Scientist: This site on a bacterial DUF4186 domain-containing protein is mostly helical, with nonpolar side chains lying among charged and polar ones. How does a nanobody cover the greasy parts without stranding polar groups away from water?

The target sequence is: MRNLDDIFKALSKSAFRSKFHLKGKDLDYLRSKSLPVILVHAQDFIAERLAPAVLENDGKQTPFRGHPVFVAQHATACCCRGCLQKWHYIAKGRALTPAEEAYIVAVLERWLLEETKKLP

The starting nanobody is: QVQLQESGGGLVQPGGSLRLSCAASGFTISKANLYWVRQAPEKGLEWVSTILYTGGTTYYKDSVKGRFTVSRDNAKNTLYLQMNSLKPEDAAQYYCATAKREYGEMRDYRGQGTQVTVSS

Computed backbone of the complex, before any changes:
Amino acid sequence: MRNLDDIFKALSKSAFRSKFHLKGKDLDYLRSKSLPVILVHAQDFIAERLAPAVLENDGKQTPFRGHPVFVAQHATACCCRGCLQKWHYIAKGRALTPAEEAYIVAVLERWLLEETKKLP
Amino acid sequence: QVQLQESGGGLVQPGGSLRLSCAASGFTISKANLYWVRQAPEKGLEWVSTILYTGGTTYYKDSVKGRFTVSRDNAKNTLYLQMNSLKPEDAAQYYCATAKREYGEMRDYRGQGTQVTVSS
């Protein structure tokens, strides 16, 4: 796990990660539910798709669309266990701890907040 | 099958306190993420507080921070909202809610609510 300021600096230097933005249906959905409700959804997605020690679809655990959390996960490199290891120093090959799940939610929260501040 | 039942509302004076309860059935709250929303007459739903199951992480609307406390009792399968220093603007129908994945999509459930009235 990393300091959030440090990981967001690193993410800002990635052309791939910087391409993701909230728009269209994902932005509308977030606004209709509010961010704290979206974080309830985020915790559930992380618990199901990332937390288990053994996962199908290695490297492809997160859809690219269908929910604003999925966009946030790709933008922050919280989209698969390989990315979590490379970018967030969270070892793969074991289940996530509750602290690691809370950290991932905090990363997603920050990205979603910053993204919504950029929009009118 | 998922059912939520709120109770503990009533009439209080400004500055008074109430504790709302939300009894859950059809699921176990220890592994659920839950939130409170409220609705005043002729207004939309307004998010109040969220509690995530991992790490006990809590979120509050700015206007209620320091006055409201969300908590859970896993043994009683019940969510609570302790409301202190109540103001007239807190008067509303209060609902507890949760989200469950169904066929890969998030669905939010809420109860029928409990009325909080703050009178001078």

Colleague: All the structures and binding effects here are model predictions, with no experiment behind them. Numbering is sequential along each chain, not an antibody scheme. Each mutant is compared with its parent, the best design so far.

Scientist: Take T54V with T57I, in CDR2. T54 hydrogen-bonds to target Q43 and rests against Q43 and E101, while T57 only grazes target A102. What happens?

Colleague: The mutant outperforms the start in silico and becomes the parent. V54 gives up the hydrogen bond but touches target Q43, P98, E101 and A102, and I57 settles against A102. Better nonpolar coverage probably helps, though neither substitution can be credited alone.

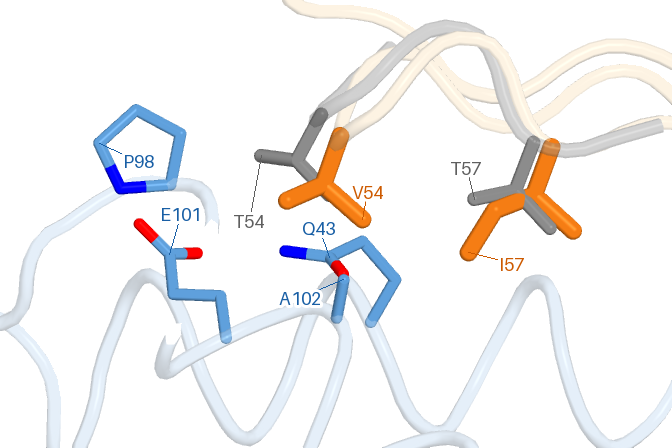
T54V and T57I, with old side chains gray, new ones orange, and target Q43, P98, E101 and A102 blue. Throughout, dashed lines are the polar contacts of just the one model drawn; the text counts only contacts that most of the models share.

Scientist: What about N33Y with M106F? N33 in CDR1 touches target V40 and Q43, and M106 in CDR3 lies against target H41, D44 and F45.

Colleague: That is expected to be a weaker binder, so the parent stays. Y33 adds a hydrogen bond to target D44, and F106 reaches target H67. However, binder R101 loses its hydrogen bond to the target's D44 backbone and its packing against E48. The larger rings may gain contacts at a neighbor's expense.

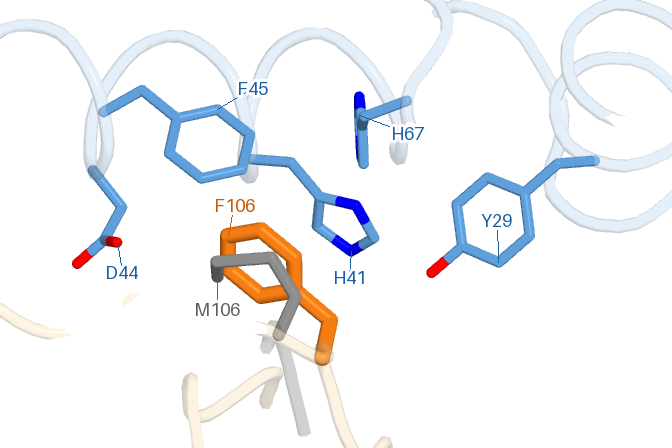
M106F beside target Y29, H41, D44, F45 and H67.

Scientist: And G55E? That CDR2 glycine has no lasting contact with the target.

Colleague: The substitution is computed to be favorable and is carried forward. E55 lies against target P98 and A102. Elsewhere, binder T50 gains a hydrogen bond to the backbone of target P36, while binder R101 loses its bond to the backbone of target D44. No new salt bridge appears, so glutamate may help through its methylene groups, leaving its charge in water.

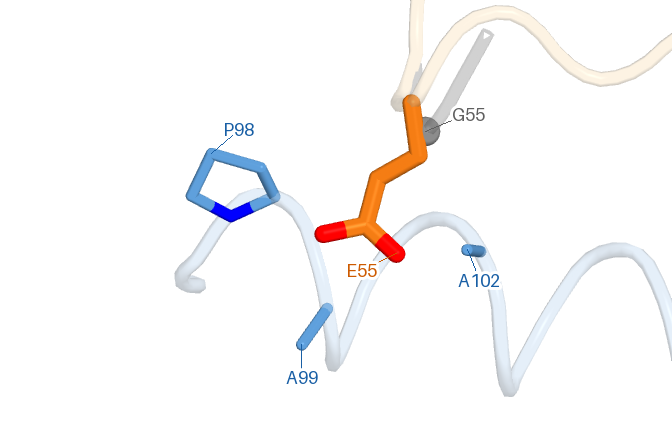
G55E with target P98, A99 and A102.

Scientist: Binder V54 touches target Q43, P98, E101 and A102. How does V54S fare?

Colleague: It underperforms in silico by a wide margin, and valine stays. Serine hydrogen-bonds to target Q43 but loses the packing. Binder Y53 and E55 also gain hydrogen bonds, to target E101 and the target A99 backbone respectively. Filling this spot with nonpolar atoms seems to matter more, perhaps because new hydrogen bonds largely replace ones already made with water.

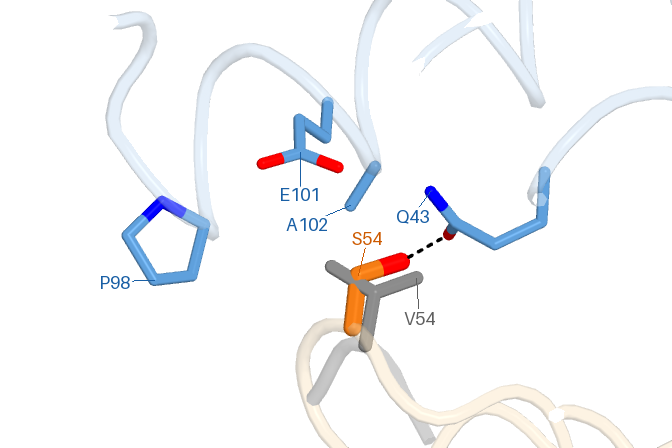
V54S with target Q43, P98, E101 and A102.

Scientist: Consider T50I with E55M, both in CDR2. T50 bonds to the backbone of target P36, and E55 rests on target P98 and A102.

Colleague: The pair is computed to be unfavorable and is dropped. I50 contacts target P36 and V40, M55 contacts target P98 and A99, and binder N33 gains a bond to the target V40 backbone. But isoleucine lacks threonine's hydroxyl, binder Y59 loses its hydrogen bond to target E109, and binder W47 and V54 lose target V37 and A102 respectively. The added nonpolar bulk may unsettle the wider fit.

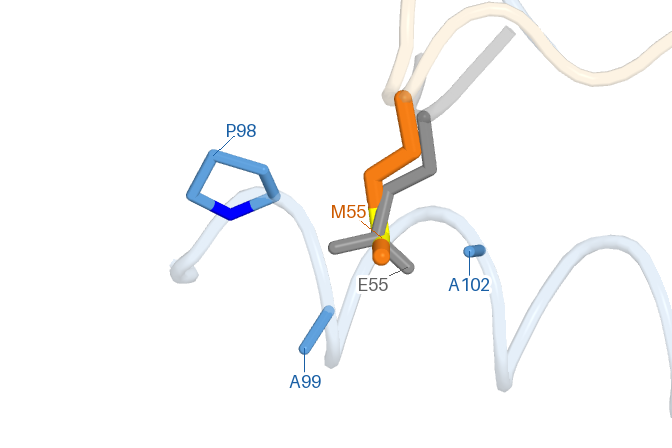
E55M near target P98, A99 and A102.

Scientist: What does L34M do? L34, in CDR1, only brushes target V40.

Colleague: It performs about level with the parent in silico, so leucine is retained. Methionine makes the same marginal contact. This position probably faces into the nanobody's core, where a similar side chain changes little for the target.

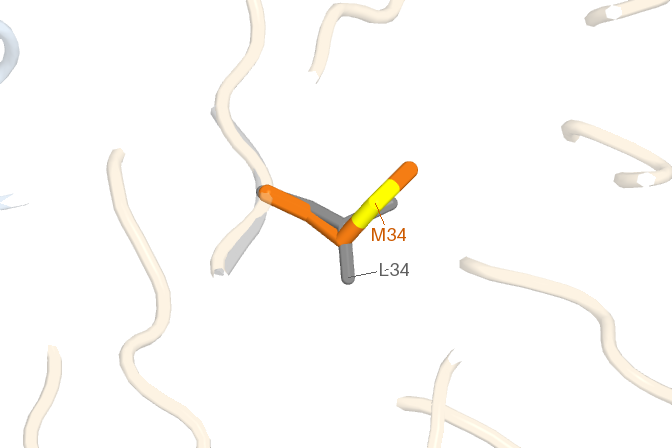
L34M, with no target residue close enough to be drawn.

Scientist: Suppose E55V comes with D108L. E55 touches target P98 and A102, while D108 in CDR3 forms a salt bridge with target K33 and a hydrogen bond with target H41.

Colleague: A much weaker binder is expected, and neither substitution is kept. The mutant cannot be placed reliably, so there are no new contacts to interpret. Leucine cannot make either of aspartate's polar interactions, which is a plausible cause, but E55V may contribute.

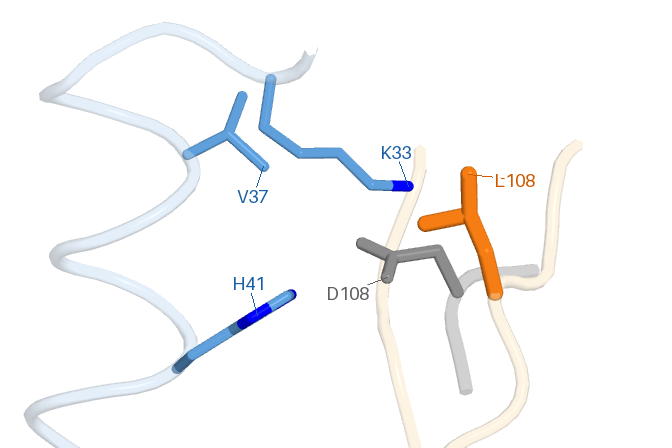
D108L overlaid on the parent's pose, with target K33, V37 and H41.

Scientist: How about A99Q with R101H, in CDR3? Binder A99 skims target V40 and H41. R101 lies along target D44, F45 and E48, forming salt bridges with both acids.

Colleague: This mutant heavily underperforms in silico, leaving the parent in place. Its position on the target is uncertain. Histidine is shorter than arginine and mostly neutral, so it probably cannot hold both acids, and glutamine may crowd the space that alanine occupies. Their effects cannot be separated here.

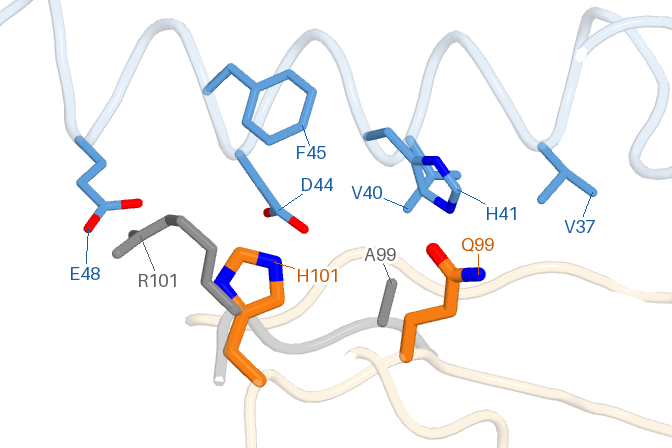
R101H and A99Q with target V37, V40, H41, D44, F45 and E48.

Scientist: Y59 in CDR2 contacts target P36, L39 and E109, and hydrogen-bonds to that glutamate. What comes of Y59L?

Colleague: It is computed to be unfavorable, so tyrosine remains. L59 touches only target P36, and binder T50 loses its bond to that residue's backbone. Tyrosine seems suited to this boundary, with a ring for the nonpolar residues and a hydroxyl for the acid beyond.

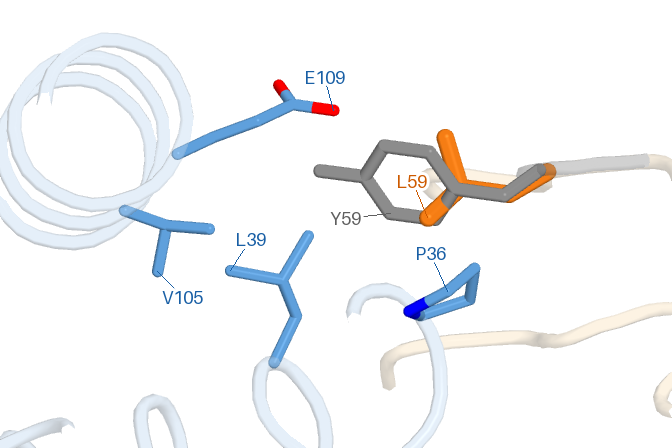
Y59L with target P36, L39, V105 and E109.

Scientist: And N33S with Y53A? Binder N33 touches target V40 and Q43, and Y53 in CDR2 also leans on Q43.

Colleague: Together they outperform the parent in silico, and both are carried forward. S33 keeps the contact with target V40, while A53 scarcely reaches target Q43. The contacts do not explain the gain. Smaller side chains might relieve crowding, but which one matters is unresolved.

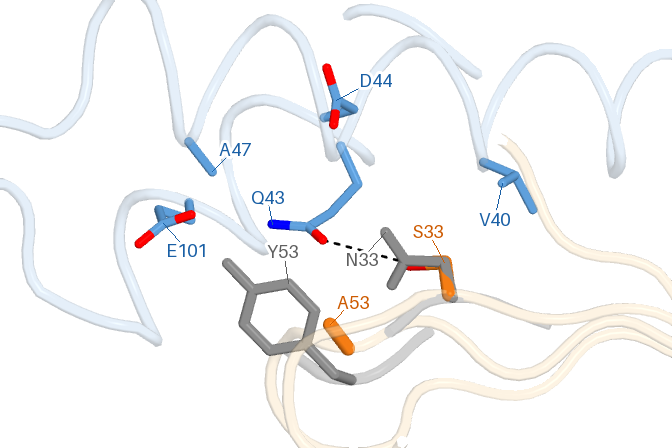
N33S and Y53A with target V40, Q43, D44, A47 and E101.

Scientist: In CDR1, S33 now rests on target V40 and Y35 on target V37. What about S33N with Y35D?

Colleague: That combination is computed to be strongly unfavorable and is discarded. No dependable arrangement of the complex emerges. Earlier parents accommodate N33, so suspicion falls on Y35D, which trades a ring for a charge beside a valine, although this mutant does not isolate it.

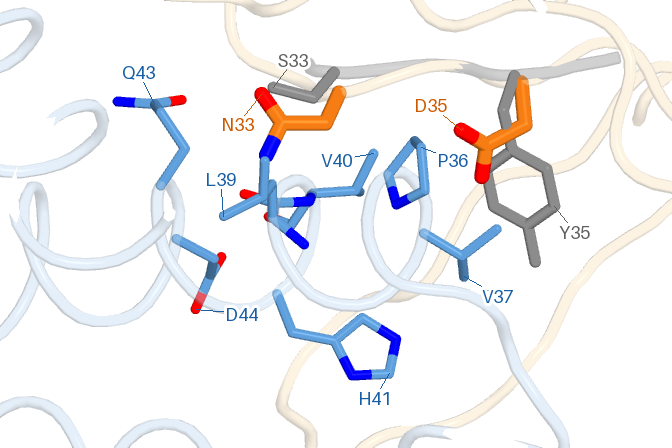
Y35D and S33N overlaid on the parent's pose, with target residues including V37, V40 and Q43.

Scientist: Binder M106 sits against target H41, D44 and F45. How does M106S compare?

Colleague: It is expected to be a weaker binder, so methionine stays. S106 still touches target H41 and F45 but not D44. Binder Y35 gains target V40, and the backbone of binder R101 bonds to target D44. However, the salt bridges from R101 to target D44 and from binder D108 to target K33 disappear, as does binder I57's contact with target A102. Methionine's length may brace the surrounding interactions.

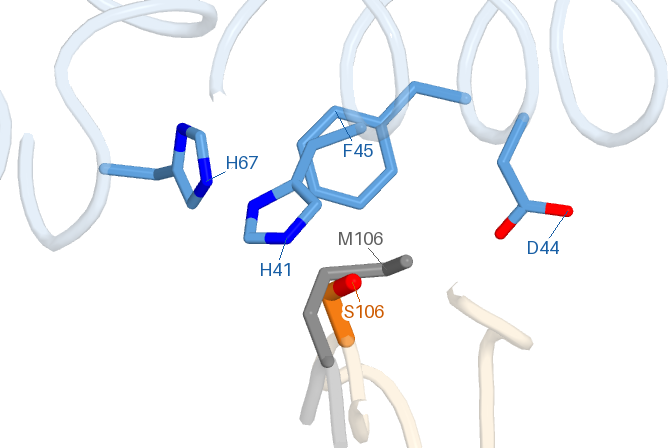
M106S with target H41, D44, F45 and H67.

Scientist: Take T50Y with D108H. T50 bonds to the target P36 backbone, and D108 pairs with target K33 and H41.

Colleague: In silico the mutant underperforms severely, and the parent stands. There is no trustworthy complex to inspect. Tyrosine may be too large for threonine's place, and histidine removes the negative charge facing target K33. Either could be responsible.

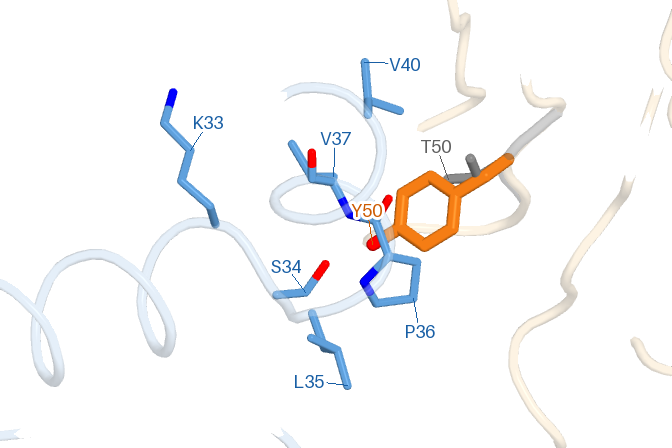
T50Y overlaid on the parent's pose, with target K33, S34, L35, P36, V37 and V40.

Scientist: What if T50Y comes with A53S instead? T50 has that same backbone bond, and A53 just grazes target Q43.

Colleague: A far weaker binder is expected, so this pair is dropped too. Its placement is again uncertain. Both mutants share T50Y, and alanine to serine is a modest change, which suggests that the ring fits poorly, though T50Y never appears alone.

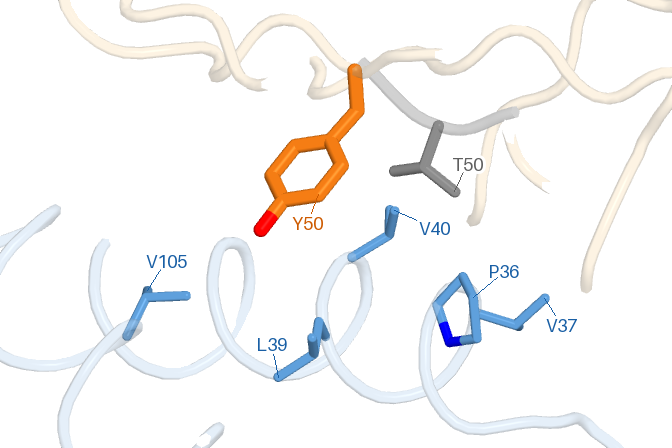
T50Y with target P36, V37, L39, V40 and V105.

Scientist: How about V54A with D108G? V54 nestles among target Q43, P98, E101 and A102, while D108 holds target K33 and H41.

Colleague: These are computed to be highly unfavorable together and are not kept. The nanobody sits differently on the target, with A54 making no stable contact and G108 only brushing target V40. Trimming both side chains probably removes anchors in separate parts of the interface.

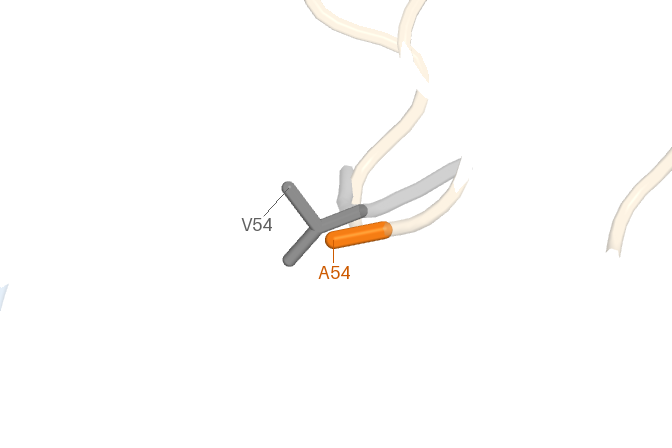
V54A with the parent superimposed on the mutant and no target residue close enough to be drawn.

Scientist: Binder Y35 lies against target V37. What does Y35R do?

Colleague: It greatly underperforms in silico, so tyrosine is retained. The model finds no convincing placement. Arginine here and aspartate earlier carry opposite charges, so the likely trouble is putting any charge against this nonpolar surface, or losing the ring that covers it.

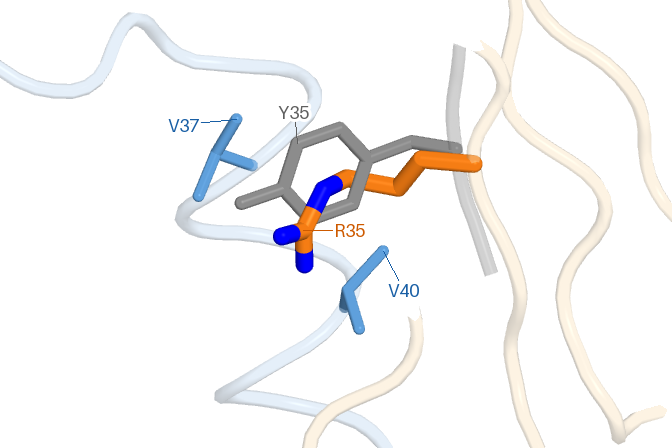
Y35R with target V37 and V40.

Scientist: Which design comes out best overall?

Colleague: The one carrying N33S, Y53A, T54V, G55E and T57I. It is expected to be a much stronger binder than the start, and its interface is predicted with confidence.

Its sequence is: QVQLQESGGGLVQPGGSLRLSCAASGFTISKASLYWVRQAPEKGLEWVSTILAVEGITYYKDSVKGRFTVSRDNAKNTLYLQMNSLKPEDAAQYYCATAKREYGEMRDYRGQGTQVTVSS

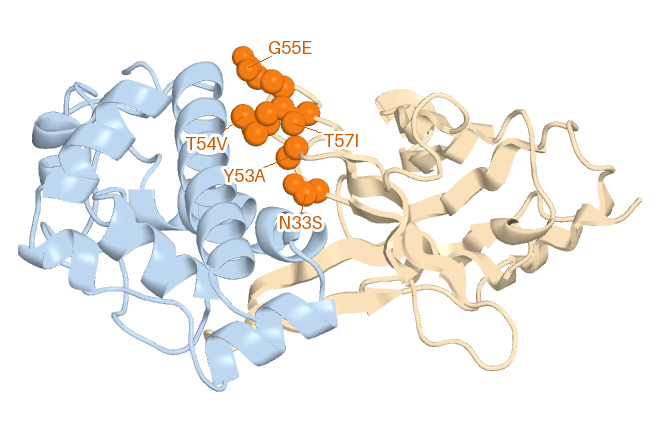
The whole final complex, with the target pale blue, the binder pale orange and side chains that differ from the start as orange spheres.

Scientist: So what does this target want from a binder?

Colleague: The predictions favor close packing around target P98 and A102, supplied by binder V54, I57 and probably the stem of E55. Over target P36, V37, L39 and V40, the favored design places Y35, W47, L52 and Y59. Its compact T50 bonds to the target backbone, and its Y59 to target E109. Small residues at binder positions 33 and 53 are favored as a pair.

In CDR3, the predictions favor complementary charges, with R101 facing target D44 and E48, and D108 facing target K33 and H41, though that evidence comes from double mutants. They also favor a long, flexible M106 against target H41 and F45.

They argue against a charge at binder position 35, serine at 54 or 106, leucine at 59, and probably bulk at 50. Extra hydrogen bonds or larger side chains are not favored where they cost the packing and charge pairs already in place.